A minibinder for a DUF3783 domain protein from Clostridiaceae

The target was a DUF3783 domain-containing protein from Clostridiaceae, and the sequence used may represent one domain of it. Its site comprised a short strand, the threonine-rich segment that follows, and flanking helices bearing aliphatic, aromatic and charged side chains.

Target sequence: MNNNKVMLIYGFHIGEIAKLDKLIEAKEIPGYKKISSEMSKMKISSILEGYKFEIYNGNLPKEKLVVFNNFNDVEINVAIKCLKEISKGIIMAVVTPTSIDWTFEYLLEHLIEERQWYKDNNPTK

The starting design was a helical minibinder of 80 residues: DEEEEFRRVRREAYRIVRRALRRGLSDDEIREELYEFRREATAGLEDLIEEYEEDGNPPFPYEGEFHAALLEAREARRRQ

Computed backbone of the complex, before any changes:
Amino acid sequence: MNNNKVMLIYGFHIGEIAKLDKLIEAKEIPGYKKISSEMSKMKISSILEGYKFEIYNGNLPKEKLVVFNNFNDVEINVAIKCLKEISKGIIMAVVTPTSIDWTFEYLLEHLIEERQWYKDNNPTK
Amino acid sequence: DEEEEFRRVRREAYRIVRRALRRGLSDDEIREELYEFRREATAGLEDLIEEYEEDGNPPFPYEGEFHAALLEAREARRRQ
């Protein structure tokens, strides 16, 4: 398990990242690592360890994604509030013992499918 | 400790899916039962769930565990 407190962020624009930097400092939450579609075939574990491969063209969906690693519940709650001030439609998840072994592409596609399923089936009704 | 909690959640999700498969439930019905368990398993994350679900997203953090449990249970069923 990677014990580094970091959130992986994808699909954010430079102005949004600048706002995030200010909020991270002001709220004293853990920082981030930017990821890109070039990392699509990398395992989450490899991305967290700092490996950098430019393997593939960036054909991933144009979504905003944040994946929290080793954040506690207070840190996640504060981070969510900060992120919602910056943008809407952010897909959020945590790194788990299962998902850490997934590729970035697999994780993102899974989360998009789950969002669509919940929208189509309205289980919260 | 935390890793053990994720493993426990994955095992319980697996049991839920296996029971649902024996009952002949559809894929959508199985996912609905997993959704109810997911909400129970994340009840201690109330603030996260409320804000995140208001944007139309499913609750987290157990996404990987529930997905893996579903795939594993379906694979075990296919081998019967």
């Amino acid at each position: 398990m990677n014990n580094n407190k970091v959130m992986l962020i994808y699909g954010f624009h430079i102005g949004e990242i600048a706002k995030l930097d200010k909020l991270i400092e002001a709220k004293e939450i853990p920082g981030y690592k930017k990821i890109s579609s070039e990392m699509s075939k990398m395992k989450i574990s490899s991305i967290l360890e700092g490996y950098k491969f430019e393997i593939y063209n960036g054909n991933l969906p144009k979504e905003k994604l944040v994946v929290f690693n080793n954040f506690n519940d207070v840190e996640i709650n504060v981070a969510i509030k900060c992120l919602k001030e910056i943008s809407k439609g952010i897909i959020m998840a945590v790194v788990t013992p299962t998902s850490i072994d997934w590729t970035f592409e697999y994780l993102l596609e899974h989360l998009i499918e789950e969002r669509q399923w919940y929208k189509d089936n309205n289980p919260t009704k | 400790d935390e890793e053990e909690e994720f493993r426990r959640v994955r095992r319980e999700a697996y049991r839920i899916v296996r029971r649902a498969l024996r009952r002949g439930l559809s894929d959508d019905e199985i996912r609905e039962e997993l959704y109810e368990f997911r909400r129970e398993a994340t009840a201690g994350l109330e603030d996260l769930i409320e804000e995140y679900e208001e944007d139309g997203n499913p609750p987290f953090p157990y996404e990987g565990e529930f997905h893996a449990a579903l795939l594993e249970a379906r694979e075990a069923r296919r081998r019967q």

All structures were computed, and every statement about binding rests on a predicted score for the interface, not a measurement. Each variant was made from, and compared with, the best design up to that point, here called the working design.

The first variant combined E36Y and E65N. Binder Glu36 had no lasting contact with the target, whereas Glu65, in the fourth helix, hydrogen-bonded to target Thr96 and Thr98 and to the backbone of Thr98. Predicted affinity fell sharply. The binder could no longer be placed reliably, possibly because the shorter, neutral asparagine could not sustain those bonds, although the two changes were not separated.

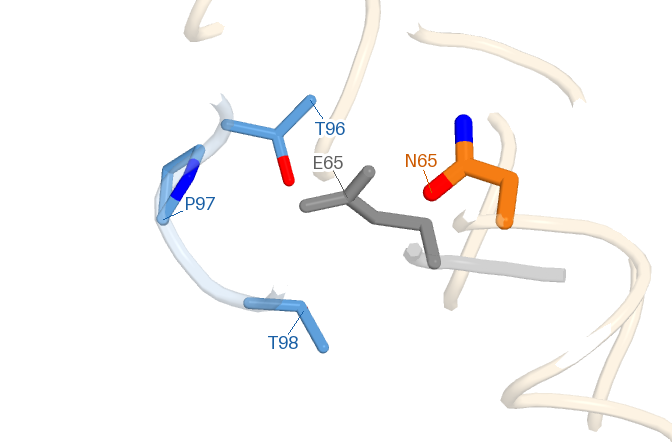
E65N, with the variant laid onto the earlier pose, showing the old side chain in gray, the new in orange, and target Thr96, Pro97 and Thr98 in blue. These views use one predicted model apiece and draw its polar contacts as dashes; the description keeps to bonds found in a majority of the models.

E2R and R31M were made together. Binder Glu2 had no steady partner, while Arg31, in the second helix, formed a salt bridge with target Glu113 and lay against Trp117. The pair was predicted to impair binding severely, and no dependable complex emerged. Methionine can cover an aromatic ring but cannot form an ion pair, which offers one explanation; the charge reversal at position 2 may also have mattered.

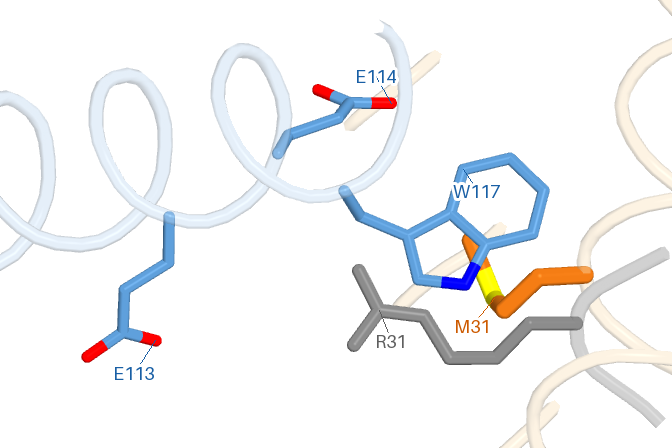
R31M beside target Glu113, Glu114 and Trp117.

E51I replaced a glutamate in the binder's third helix that rested against target Lys84. This variant was far inferior by the score. Ile51 still touched the lysine and hydrogen-bonded to it through its own backbone, while binder Tyr35 lost contact with target Pro123. Removing a negative charge beside the lysine, or placing a β-branched residue in a helix, may have been responsible.

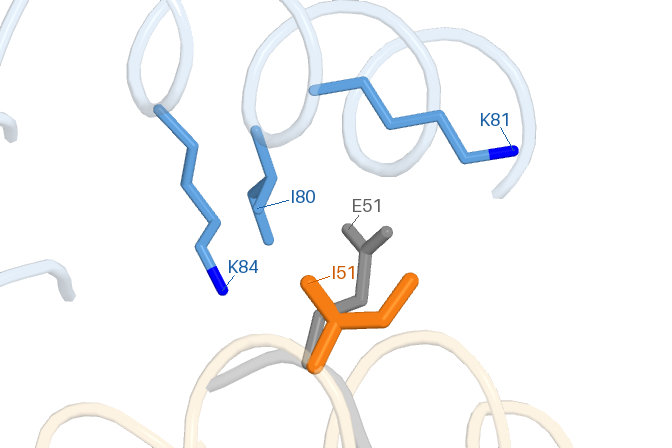
E51I with target Ile80, Lys81 and Lys84.

E65Q, made alone, put an amide in place of the binder carboxylate that bonded to target Thr96 and Thr98. Predicted affinity decreased greatly, and the binding mode became uncertain. Because glutamine is nearly the same size as glutamate, the result suggests a need for the charge, or for two oxygens able to accept hydrogen bonds.

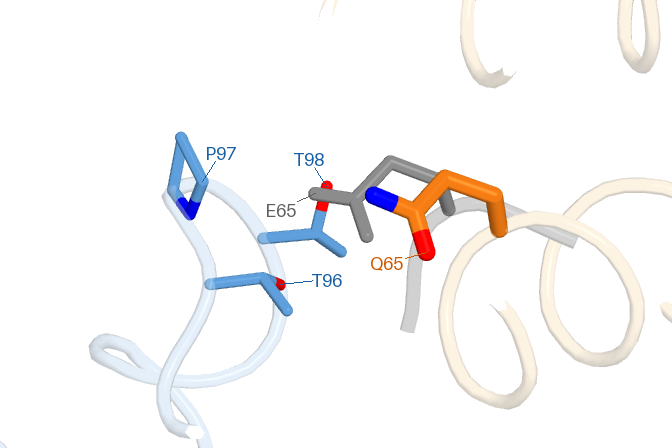
E65Q superimposed on the earlier pose, near target Thr96, Pro97 and Thr98.

In E65I, the same threonine-bound glutamate became a branched hydrocarbon. The change was expected to hurt badly. No reliable arrangement of the two proteins was found, consistent with an isoleucine side chain having nothing to offer the target's hydroxyl and backbone groups.

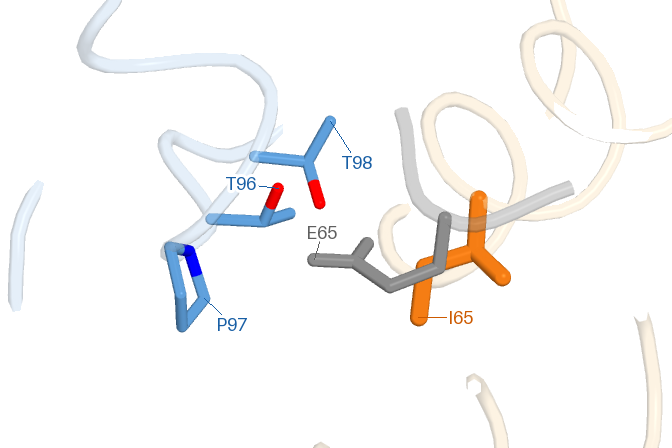
E65I overlaid on the earlier pose, with target Thr96, Pro97 and Thr98.

The next variant carried R31K and G64P. Binder Arg31 engaged target Glu113 and Trp117, and Gly64 only grazed target Thr96, Thr98, Ser99 and Trp102. Predicted affinity rose, and both changes entered the working design. Lys31 stayed against Trp117 but paired with target Glu114, while Pro64 packed against the residues glycine had grazed. Binder Glu63 gained a hydrogen bond to target His110, although binder Asp55 lost its salt bridge to target Lys84 and binder Phe60 left target Ile80. Proline may have filled a hollow and stiffened the start of the fourth helix, but its contribution cannot be separated from that of the lysine.

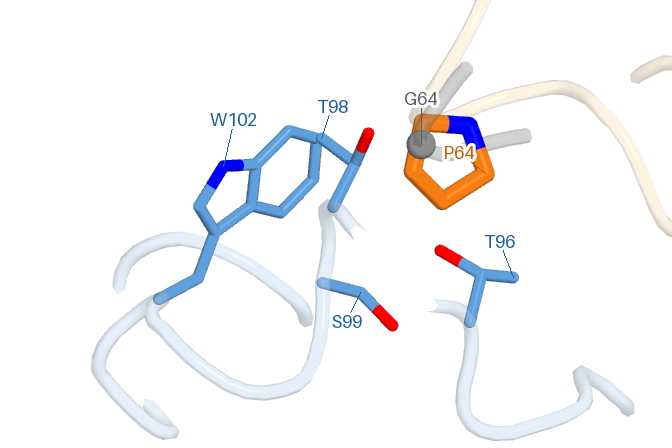
G64P among target Thr96, Thr98, Ser99 and Trp102.

E50H and E63R followed. Binder Glu50 made no persistent contact; Glu63 hydrogen-bonded to target His110 and lay close to the like-charged target Glu114. A large drop in predicted affinity resulted, with no well-defined complex. Arginine might have been expected to pair with Glu114, so local charge alone does not explain the result. Its bulk, or the histidine at position 50, may have interfered.

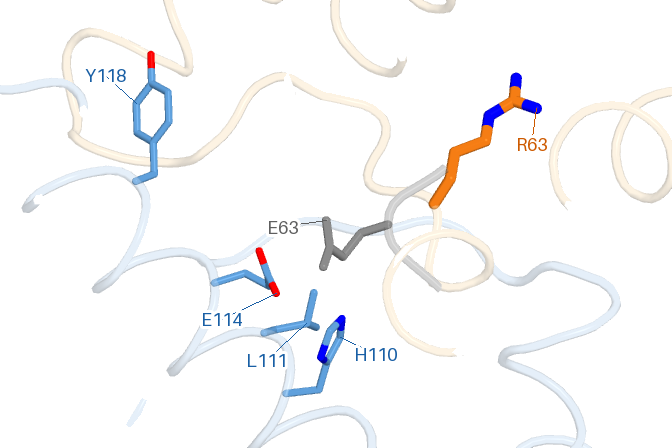
E63R with target His110, Leu111, Glu114 and Tyr118.

P61L altered the loop before the binder's fourth helix, where proline lightly brushed target Val94 and Thr96. It was predicted to improve binding and was retained. Leu61 packed against Val94, suggesting a better hydrophobic fit to the target strand. A freer loop may also have let other residues settle: binder Tyr35 exchanged target Pro123 for Trp117, and hydrogen bonds appeared between the backbone of binder Glu51 and target Lys84, and between binder Glu53 and target Tyr118.

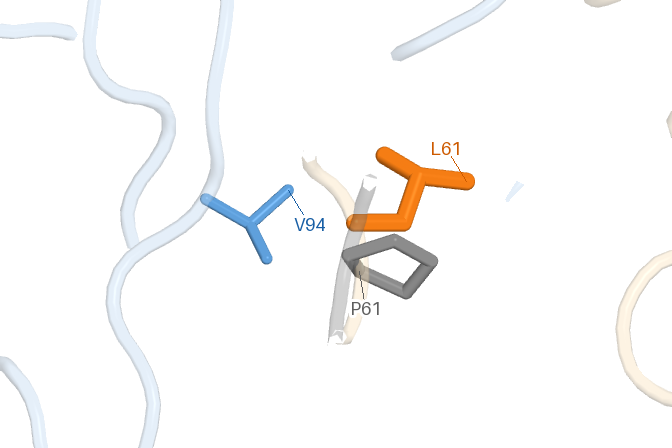
P61L next to target Val94.

L48M and E53K both lay in the binder's third helix, where Leu48 touched target Ile76 and Ile80 and Glu53 hydrogen-bonded to target Tyr118. By the score, the variant was much inferior. Met48 reached only Ile80, Lys53 found no steady partner, and the hydrogen bonds of binder Glu51 and Glu63 disappeared. Poorer nonpolar fit and lost polar contacts could each have contributed.

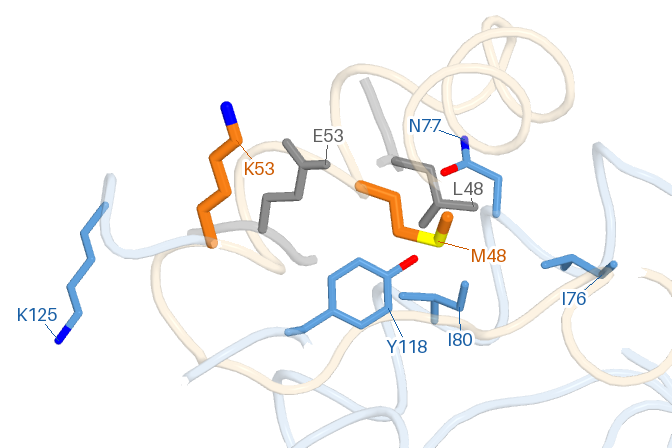
L48M and E53K with target Ile76, Asn77, Ile80, Tyr118 and Lys125.

E63D shortened the binder side chain that met target His110 and Glu114, while the accompanying E65V replaced the partner of target Thr96 and Thr98. Predicted affinity fell steeply, and the binder's position was left unresolved. Given the single changes at position 65, valine could have been sufficient, so little can be concluded about aspartate at 63.

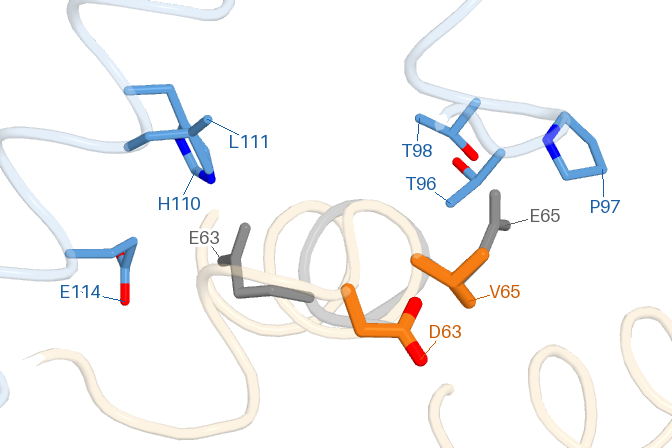
E65V and E63D laid onto the earlier pose, with target Thr96, Pro97, Thr98, His110, Leu111 and Glu114.

R10A was paired with the reversion K31R. Binder Arg10, in the first helix, hydrogen-bonded to target Thr98, and Lys31 contacted target Glu114 and Trp117. Together the changes were expected to hurt considerably, and they yielded no trustworthy placement. Since Arg31 had been compatible with the starting complex, suspicion falls on the loss of Arg10, though that was never tested alone.

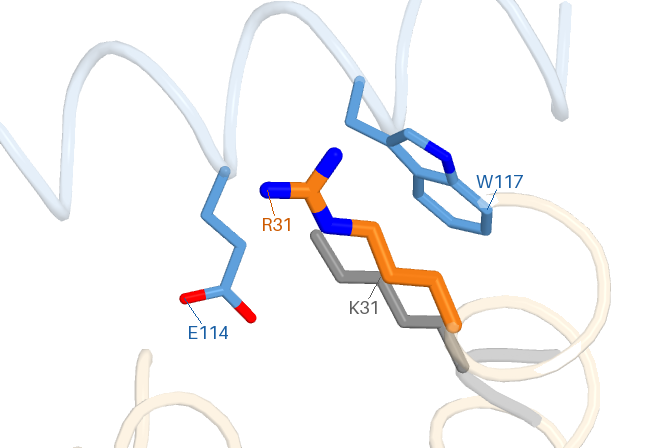
K31R beside target Glu114 and Trp117.

Another variant joined E32P to Y52I. Binder Glu32 only skimmed target Trp117, whereas Tyr52 lay against target Ile80 and Met92 and hydrogen-bonded to the latter's backbone. Predicted affinity decreased markedly. Neither new residue held a steady contact, and binder Glu65 no longer packed against target Thr96. Isoleucine lacks the reach and hydroxyl of tyrosine, and proline within the second helix could have distorted it, so either change was a plausible cause.

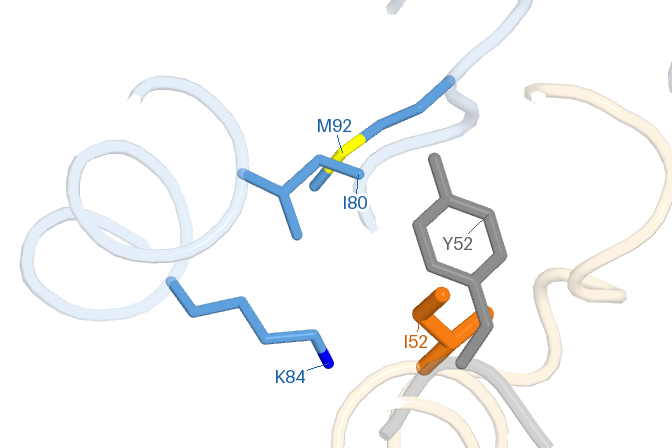
Y52I with target Ile80, Lys84 and Met92.

R38K and H67Y came next. Binder Arg38 by then had no stable target contact, while His67 touched target Trp102 and His110 and hydrogen-bonded to Tyr106. The variant was superior by the score and became the working design. Lys38 likewise had no steady partner, and Tyr67 kept the contacts of histidine. Binder Tyr35, Asn57 and Pro59 gained packing against target Pro123, Arg115 and Ile80, respectively, while binder Pro58 left Arg115 and Glu63 left His110. The larger ring may have suited its aromatic neighbours, but the contacts do not establish which change helped.

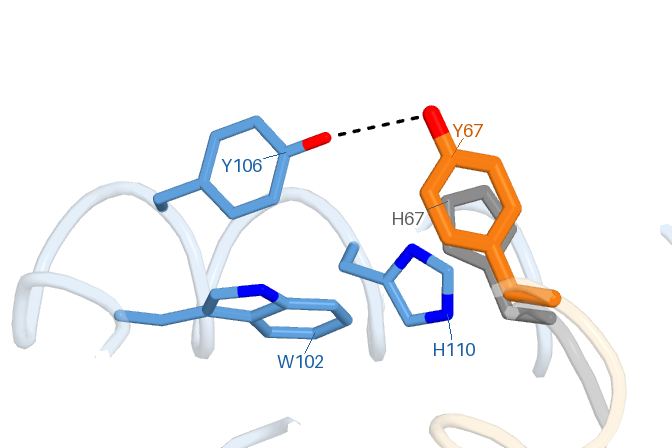
H67Y among target Trp102, Tyr106 and His110.

K31E reversed the binder charge facing target Glu114 and Trp117, and E65Q, made with it, neutralized the one facing target Thr96 and Thr98. The combination was predicted to impair binding greatly. No convincing complex was obtained. E65Q had already had this effect alone, and repulsion from Glu114 may have compounded it.

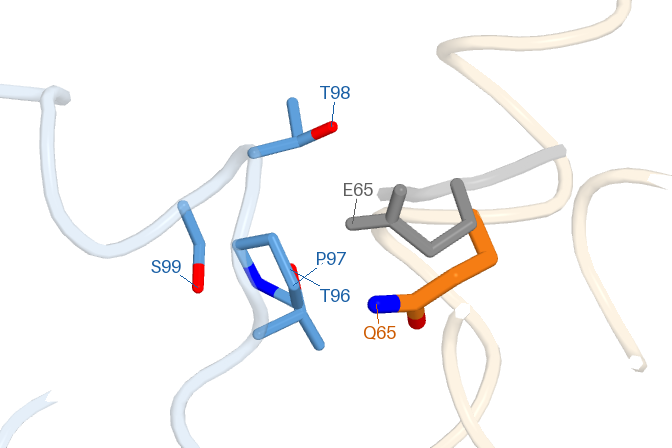
E65Q superimposed on the earlier pose, with target Thr96, Pro97, Thr98 and Ser99.

The single change E65L placed leucine where the binder's glutamate bonded to target Thr96 and Thr98. Predicted affinity fell far below that of the working design, and the docking was uncertain. Leucine is well suited to helices, so missing polar interactions explain the results at this position better than β-branching does.

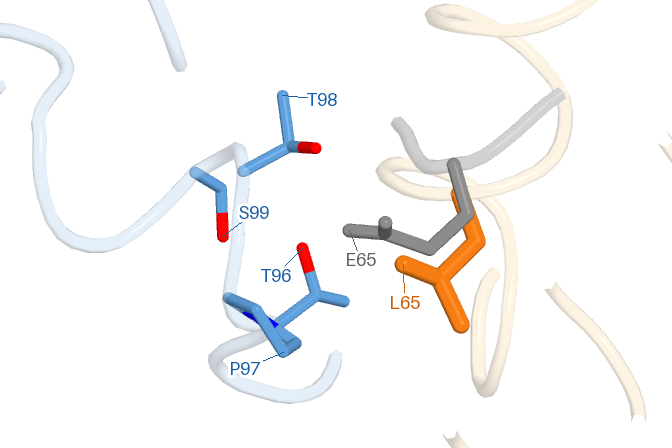
E65L overlaid on the earlier pose, near target Thr96, Pro97, Thr98 and Ser99.

K31F was combined with N57S. Binder Lys31 paired with target Glu114 beside Trp117; Asn57, in the binder's loop, hydrogen-bonded to the backbone of target Ile90 and touched Arg115. This variant proved far inferior by the score and had no reliable binding geometry. Phenylalanine cannot form the salt bridge, and serine may have been too short to reach the target backbone.

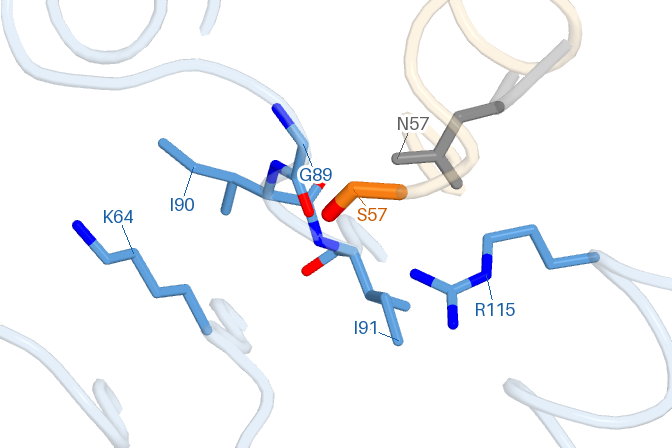
N57S laid onto the earlier pose, with target Lys64, Gly89, Ile90, Ile91 and Arg115.

L45V and E65N shortened two binder side chains, one resting on target Asp73 and the other bonded to target Thr96 and Thr98. There was a large decrease in predicted affinity, and the interface could not be modelled with confidence. The missing carboxylate was again the likely cause, leaving the effect of valine unknown.

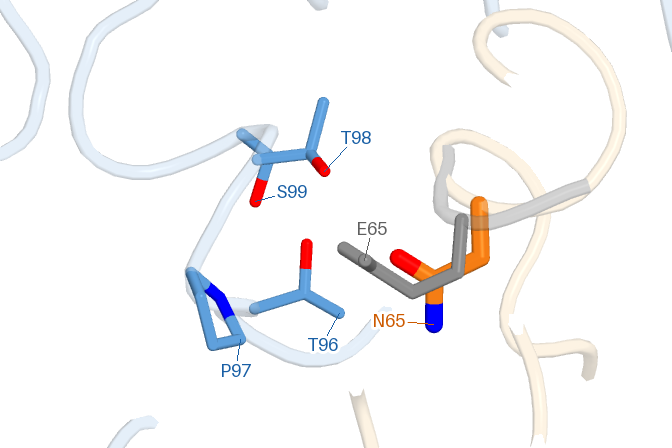
E65N beside target Thr96, Pro97, Thr98 and Ser99.

P64E and A68E introduced two acids into the binder's fourth helix. Pro64 had nestled against target Thr96, Thr98, Ser99 and Trp102, and Ala68 had just reached Thr98. The changes were expected to hurt severely, and no clear binding mode remained. Loss of the proline's packing, or crowding of negative charge around binder Glu63 and Glu65, could account for this.

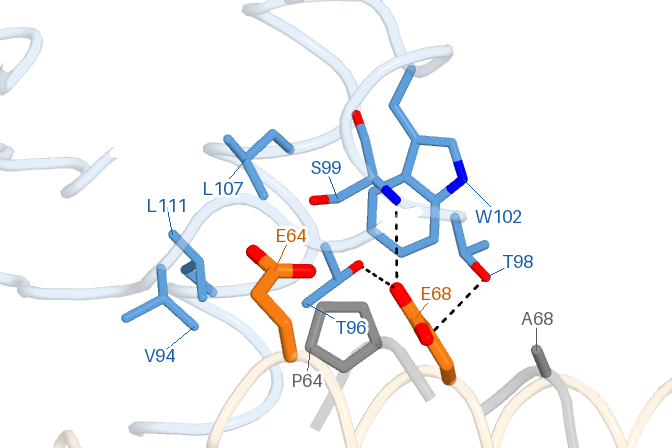
P64E and A68E with target Val94, Thr96, Thr98, Ser99, Trp102, Leu107 and Leu111.

The best design overall carried R31K, R38K, P61L, G64P and H67Y. Its predicted affinity was far above that of the starting design, and its interface was modelled with confidence.

Final sequence: DEEEEFRRVRREAYRIVRRALRRGLSDDEIKEELYEFKREATAGLEDLIEEYEEDGNPPFLYEPEFYAALLEAREARRRQ

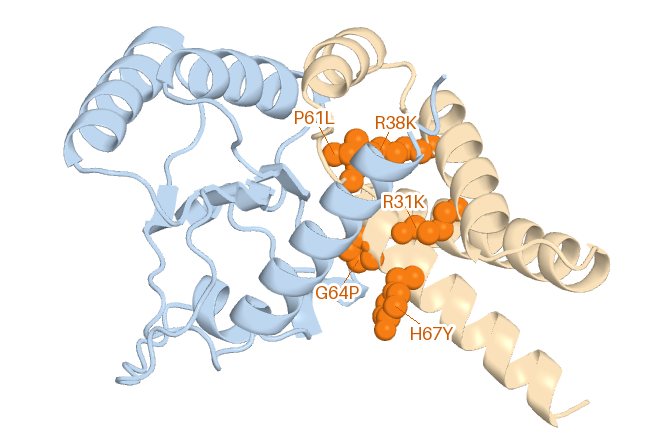
The whole final complex, with the target in pale blue, the binder in pale orange and the side chains that differ from the start as orange spheres.

The predictions most clearly favored glutamate at binder position 65, bonded to target Thr96 and Thr98; neither amides nor hydrocarbons served in its place. Single changes also supported leucine at 61 against target Val94 and glutamate at 51 beside target Lys84. Binder Phe60 was never varied, but in the final model it packed between the target's strand and helix and made backbone hydrogen bonds with target Met92 and Val94.

On the weaker evidence of paired changes, the predictions favored proline at binder position 64 and tyrosine at 67 around target Trp102, and lysine at 31 against target Glu114 and Trp117. They also favored keeping the binder's Leu48 and Tyr52 for packing, and its Arg10, Glu53 and Asn57 for hydrogen bonds. The changes to avoid were removal of the carboxylate at 65 or 51 and, less certainly, loss of the positive charge at 31, arginine at 63, proline inside the second helix, and added acids at 64 and 68.